Designing a minibinder for a clostridial DUF1508 domain-containing protein

How can a helical binder grip a surface where acidic, basic and hydrophobic side chains lie close together? On the strands and loops of this target, a DUF1508 domain-containing protein from Clostridia, a charge that attracts one residue may repel its neighbour.

Target sequence: MELKGRFECYKTANGYFNYRLKASNNETIAVSGSTGYSTASNCKAGIEAMKKWVNSPVEDQTLRKATTLGFPKFELYQDKEGKFRYRLFASNGELIVRCESGYATKDACKKGIASLAKWAENADVVKADK

Starting binder, 76 residues: SSPLEAFLGRLIYRLFRAETRAEDDSMDYRGKAERAPGSAAGRRYRRLESRAWRRAVFFRNARSLAIRILDAVKAA

Predicted structure:
Amino acid sequence: MELKGRFECYKTANGYFNYRLKASNNETIAVSGSTGYSTASNCKAGIEAMKKWVNSPVEDQTLRKATTLGFPKFELYQDKEGKFRYRLFASNGELIVRCESGYATKDACKKGIASLAKWAENADVVKADK
Amino acid sequence: SSPLEAFLGRLIYRLFRAETRAEDDSMDYRGKAERAPGSAAGRRYRRLESRAWRRAVFFRNARSLAIRILDAVKAA
Repeated sequence: MELKGRFECYKTANGYFNYRLKASNNETIAVSGSTGYSTASNCKAGIEAMKKWVNSPVEDQTLRKATTLGFPKFELYQDKEGKFRYRLFASNGELIVRCESGYATKDACKKGIASLAKWAENADVVKADK
Repeated sequence: SSPLEAFLGRLIYRLFRAETRAEDDSMDYRGKAERAPGSAAGRRYRRLESRAWRRAVFFRNARSLAIRILDAVKAA
């Protein structure tokens, strides 16, 4: 049985819109950037950009020979606590999606990147209260 | 490319990294606030989140302007 994710678009207390991608078991796969979008329309456009660029190349910033890629790209990096994280930049350099939490291993982080296309493929966009 | 184009490229990259750091800070504070609901510490984390968010927006706007300037320089 093929499972279907959903994008939840919600409004923050600051009046900005953000989205999150949920798996069928209600697990959050990824979230939009923290700066958010000024309108719901722009947030939906961000979701479309995420779908468009979900197969972008990965710049692994943890390698000693890391080459800086152009946009669009994923960046795979270690946060201040040493956890592995990813974020996706659209062709115009805008941050459009990031993982919700850090991964213990780089392999898990890479698998997280791969799962984005799986859960986004047929996902509907719904409103959420927060 | 010209020295001006090279300078603008370096500036755009620095602004991009500053924007990214501010976004990371904002998300960190949001998480801390969510783990301390209804407390003075949680309210302080919400204020820090808001300040970091405003820094991210500032750097995004500055980067967008620098990109437009670079595009104009290249077109001349």

All structures and binding outcomes here are computed, not measured. Every mutation is in the binder, and each mutant is built on and compared with the template, the best design so far.

Problem. The starting template has no reliably modelled binding position. Is predicted binding gained or reduced with Gly9 to Glu and Ser26 to Ala, both in helix 1?

Solution. Reduced. The mutant cannot be placed reliably either, so no contacts explain the decline.

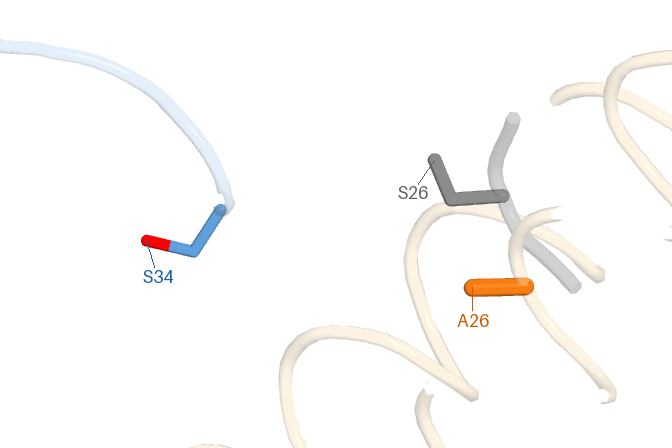
Ser26 to Ala, with the old side chain gray, the new one orange and target Ser34 blue. In every panel, a dashed line is a polar contact in that particular model; a bond that most other predictions lack is treated as absent in the text.

Problem. Ser64, in helix 2, has no assignable contacts. Is Ser64 to Arg a predicted improvement over the template?

Solution. Yes, a large one, and this becomes the template. Arg64 forms a salt bridge with target Glu94, which plausibly anchors the binder.

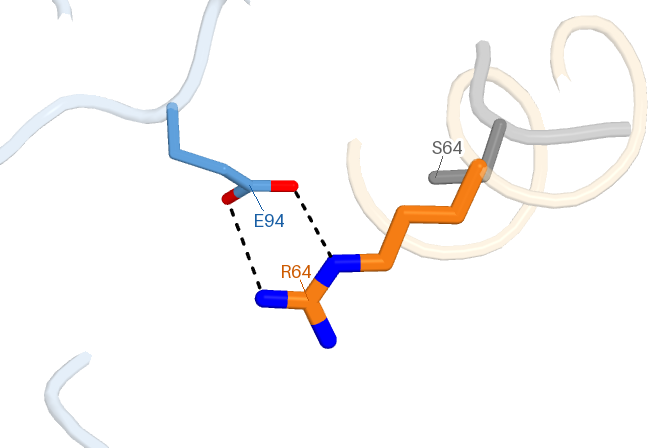
Ser64 to Arg, with target Glu94.

Problem. In helix 1, Phe16 rests against target Phe71 and Phe89, while Gly31 has no steady partner. Is modelled complex formation favoured or disfavoured by Phe16 to Tyr with Gly31 to Arg?

Solution. Favoured, and both carry forward. Tyr16 keeps the aromatic contacts and adds hydrogen bonds to target Lys73 and Glu75. Arg31 sits near the like charge of target Arg85, but three like-charge pairings elsewhere disappear. Neither mutation can be credited alone.

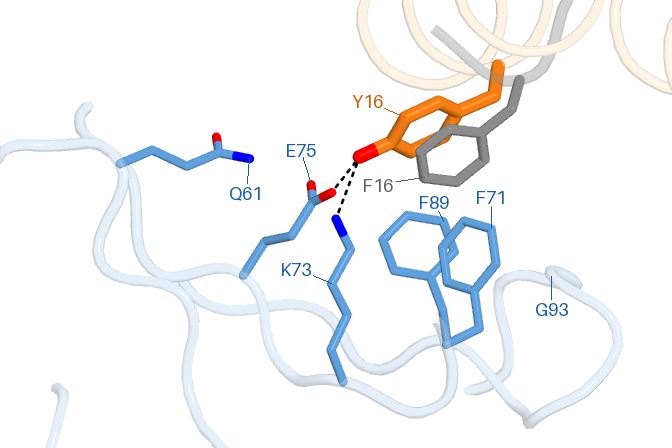
Phe16 to Tyr, with target Phe71, Lys73, Glu75 and Phe89.

Problem. Asp24, in helix 1, hydrogen-bonds to target Tyr77 and pairs with target Arg85 and Arg87. Trp53, in helix 2, lies against target Asn14, Tyr16, Ser34 and Thr35, hydrogen-bonding to that serine's backbone. Rate Asp24 to Val with Trp53 to Ser as positive, negative or null for predicted affinity.

Solution. Strongly negative. The binder loses its defined position, perhaps because valine cannot form salt bridges and serine cannot cover tryptophan's footprint.

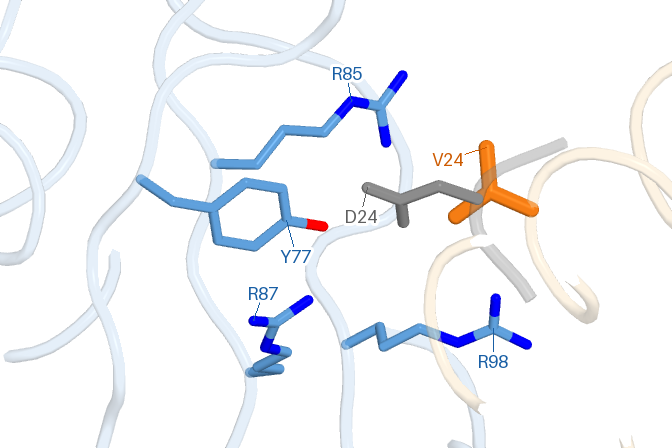
Asp24 to Val, with target Tyr77, Arg85, Arg87 and Arg98.

Problem. Binder Tyr16 touches target Phe71, Lys73, Glu75 and Phe89, and Trp53 covers the patch around target Ser34. Is predicted binding gained or reduced with Tyr16 to Leu and Trp53 to Tyr?

Solution. Reduced. Leu16 keeps only the two phenylalanines, and Tyr53 only target Ser34 and Thr35. Both lose their hydrogen bonds, so either smaller side chain may be responsible.

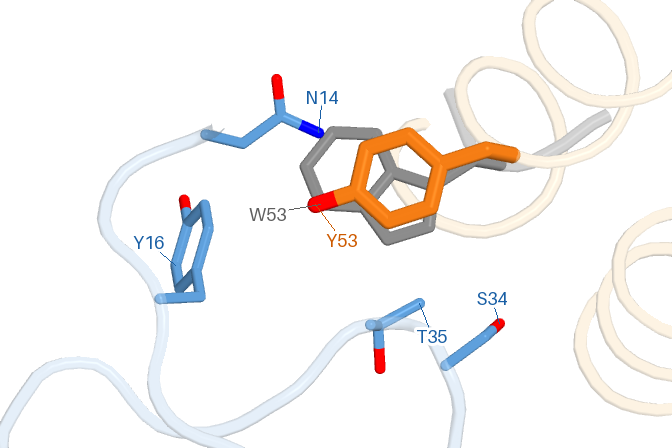
Trp53 to Tyr, with target Asn14, Tyr16, Ser34 and Thr35.

Problem. In helix 1, Thr20 touches target Arg87 and Phe89, and Met27 leans on target Arg98. Is Thr20 to Leu with Met27 to Glu a predicted improvement?

Solution. No, a step backward. Leu20 keeps the same partners and Glu27 gains a salt bridge to target Arg98, but binder Tyr16 shifts away from target Lys73 and Glu75. The rearrangement may cost more than the bridge repays.

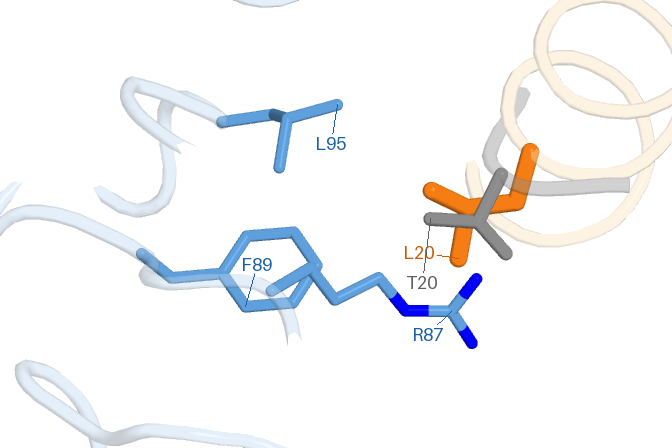
Thr20 to Leu, with target Arg87, Phe89 and Leu95.

Problem. Arg64 pairs with target Glu94. Is modelled complex formation favoured or disfavoured by Arg64 to Ala?

Solution. Heavily disfavoured. Ala64 makes no lasting contact, and binder Arg63 also loses its bridge to that glutamate, suggesting that Arg64 holds this stretch of helix in place.

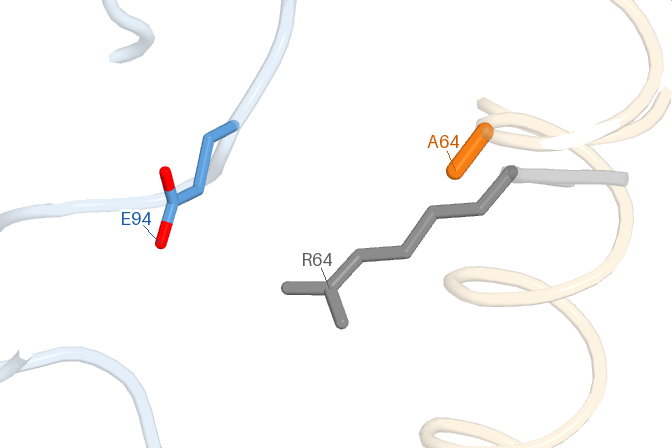
Arg64 to Ala, with target Glu94.

Problem. Arg17, in helix 1, bridges to target Glu75 but lies near target Arg87. Rate Arg17 to Glu as positive, negative or null for predicted affinity.

Solution. Strongly negative, with no dependable complex. Repulsion from target Glu75 probably outweighs any attraction to the nearby arginine.

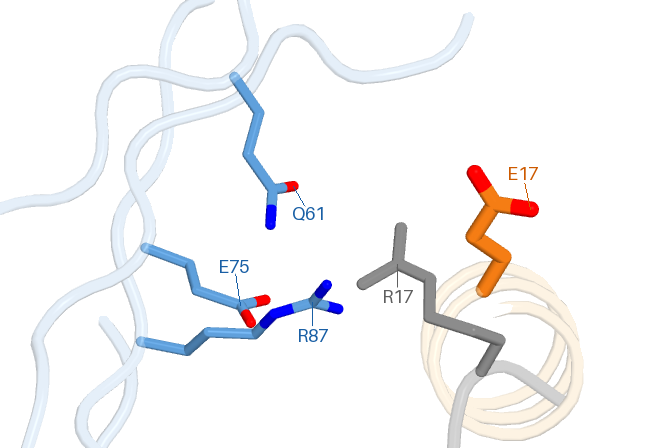
Arg17 to Glu, with target Gln61, Glu75 and Arg87.

Problem. Asp28, in helix 1, pairs with target Arg85, as Arg64 does with target Glu94. Is predicted binding gained or reduced with Asp28 to Gln and Arg64 to Asn?

Solution. Greatly reduced, and the binder's placement becomes uncertain. Neutral amides cannot form either salt bridge. Judging from the alanine mutant, losing Arg64 could explain much of this.

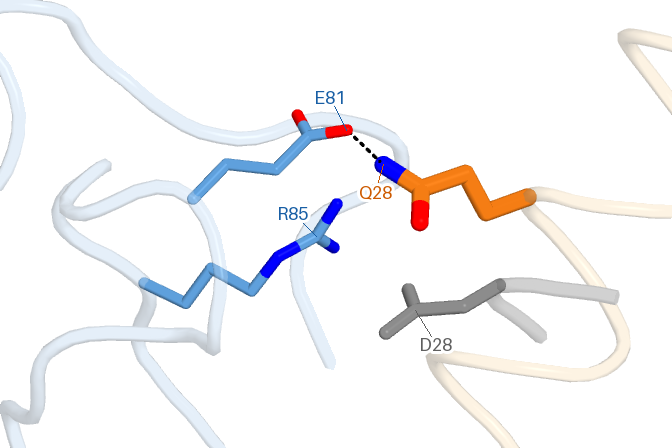
Asp28 to Gln, with target Glu81 and Arg85.

Problem. Glu23, in helix 1, touches target Gly33 and Leu95, hydrogen-bonds to target Ser34 and pairs with target Arg98. Is Glu23 to Tyr a predicted improvement?

Solution. No, a long step backward, leaving no well-defined complex. A bulky neutral ring probably cannot replace a carboxylate that both accepts hydrogen bonds and balances a charge.

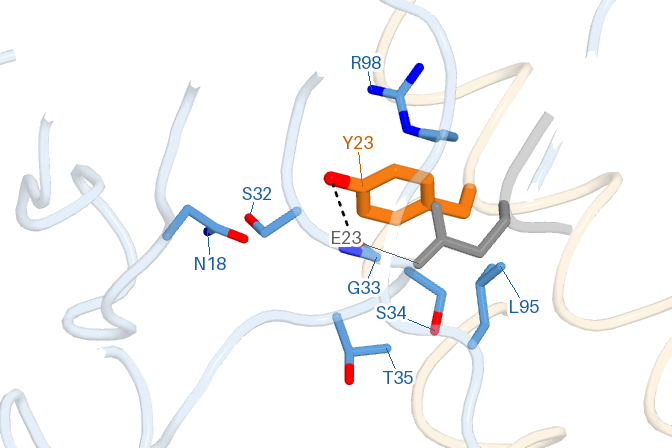
Glu23 to Tyr, with target Gly33, Ser34, Leu95 and Arg98.

Problem. Asp28 still bridges to target Arg85. Is modelled complex formation favoured or disfavoured by Asp28 to Tyr?

Solution. Favoured, and Tyr28 joins the template. Its ring lies against target Lys80 and Glu81, while binder Arg31 gains salt bridges to target Asp79 and Glu81. Together these appear to outweigh the lost bridge.

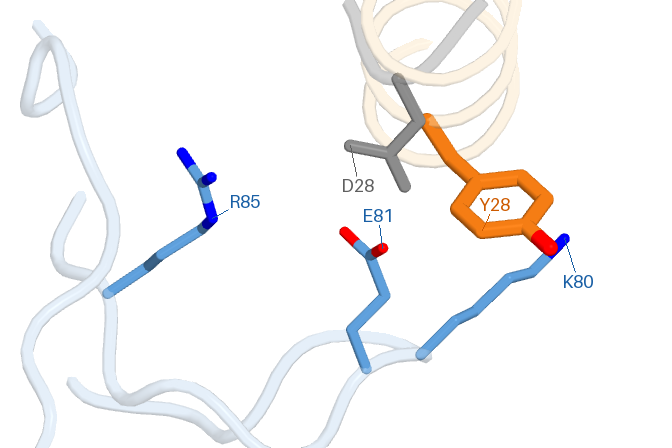
Asp28 to Tyr, with target Lys80, Glu81 and Arg85.

Problem. Asp25, in helix 1, pairs with target Lys80. Rate Asp25 to Gln as positive, negative or null for predicted affinity.

Solution. Negative. Gln25 finds no steady partner, most likely because engaging that lysine depends on the charge.

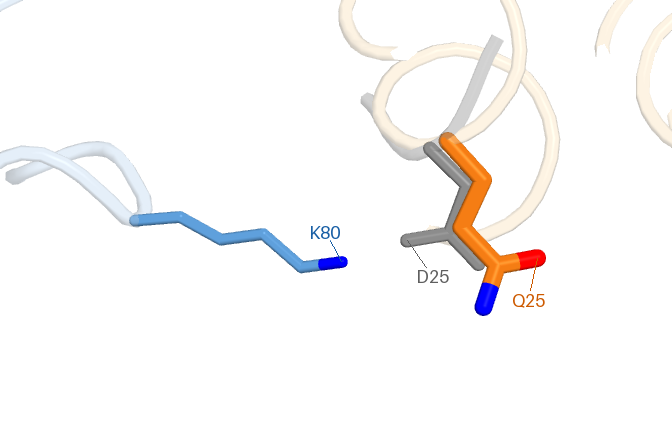
Asp25 to Gln, with target Lys80.

Problem. Binder Tyr16 lies on target Phe71 and Phe89 and hydrogen-bonds to target Lys73 and Glu75. Is predicted binding gained or reduced with Tyr16 to Trp?

Solution. Neither; it is about the same, and Tyr16 stays. Trp16 touches target Phe71, Lys73 and Phe89 without those hydrogen bonds, suggesting that aromatic packing can suffice here.

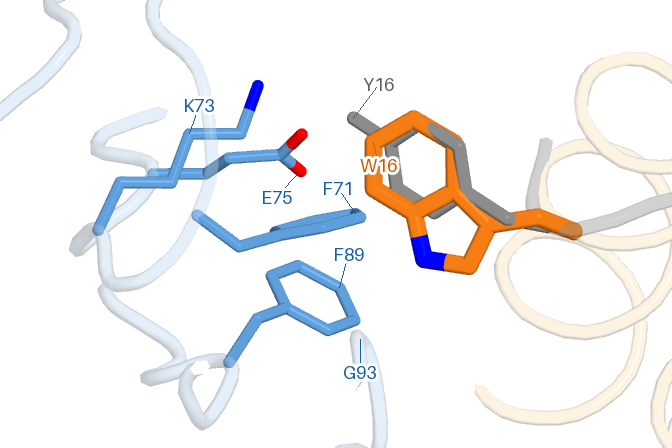
Tyr16 to Trp, with target Phe71, Lys73, Glu75 and Phe89.

Problem. In helix 1, Thr20 rests on target Arg87 and Arg35 pairs with target Glu81. Is Thr20 to Tyr with Arg35 to Asn a predicted improvement?

Solution. No, a large setback. Tyr20 only grazes target Arg87, Asn35 has no steady contact, and binder Glu23 loses touch with target Leu95. A poorly fitting ring, the missing bridge or both may be responsible.

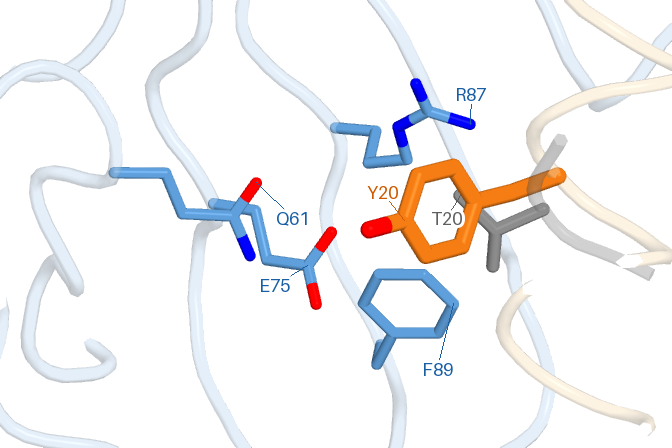
Thr20 to Tyr, with target Gln61, Glu75, Arg87 and Phe89.

Problem. Arg31 bridges to target Asp79 and Glu81 near target Arg85, and Arg64 to target Glu94. Is modelled complex formation favoured or disfavoured by Arg31 to Asp with Arg64 to Lys?

Solution. Heavily disfavoured. Asp31 pairs with target Arg85, and Lys64 keeps the bridge to target Glu94. Trading two bridges for one at position 31 is a plausible cause, though lysine may also substitute imperfectly for arginine.

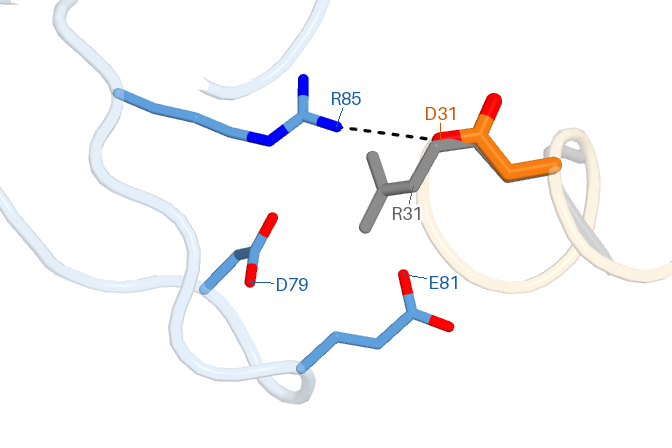
Arg31 to Asp, with target Asp79, Glu81 and Arg85.

Problem. Binder Tyr16 has its aromatic contacts and hydrogen bonds to target Lys73 and Glu75, while Glu19, a turn further along helix 1, has no steady partner. Rate Tyr16 to Phe with Glu19 to Phe as positive, negative or null for predicted affinity.

Solution. Positive, and both are kept. Phe16 gives up the hydrogen bonds but touches target Phe71, Lys73 and Phe89, and Phe19 settles against target Leu95. Binder Ser26 also gains a hydrogen bond to target Ser34. Added hydrophobic contact may explain the gain, although neither mutation is tested alone.

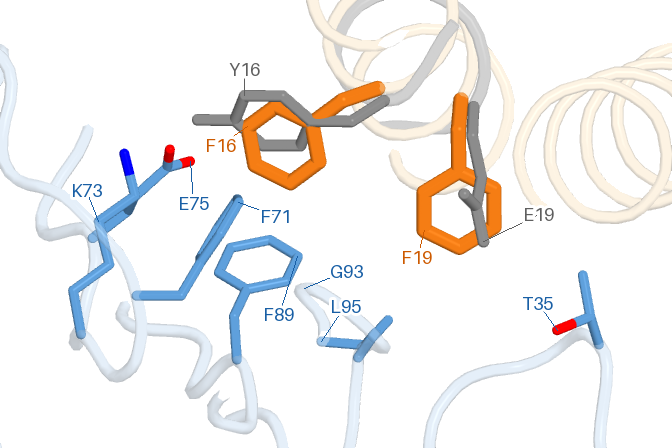
Tyr16 to Phe and Glu19 to Phe, with target Phe71, Lys73, Phe89 and Leu95.

This last mutant is the best overall and is predicted to bind far better than the start. It carries Glu19 to Phe, Asp28 to Tyr, Gly31 to Arg and Ser64 to Arg, with position 16 back at phenylalanine.

Final sequence: SSPLEAFLGRLIYRLFRAFTRAEDDSMYYRRKAERAPGSAAGRRYRRLESRAWRRAVFFRNARRLAIRILDAVKAA

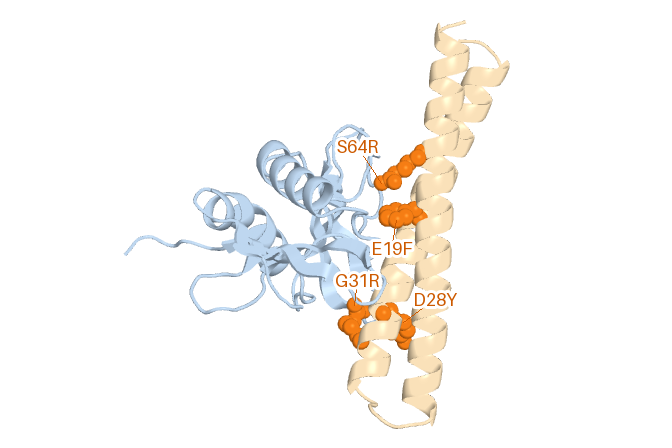
The final complex, with the target pale blue, the binder pale orange and side chains that differ from the start as orange spheres.

The predictions favour aromatic packing combined with locally matched charges. On helix 1, that means a ring at 16 for target Phe71 and Phe89, tyrosine at 28 for target Lys80 and Glu81, and probably phenylalanine at 19 for target Leu95. Acids at 23, 24 and 25 meet target Arg98, Tyr77 and Lys80, while arginines at 17, 31 and 35 meet target Glu75, Asp79 and Glu81. On helix 2, the models favour Arg64 opposite target Glu94 and Trp53 over target Ser34 and Thr35.

They argue against removing or reversing these charges, shrinking the rings at 16 and 53 to leucine and tyrosine, or enlarging Thr20, although the evidence at 19, 20, 24, 31, 35 and 53 comes only from double mutants.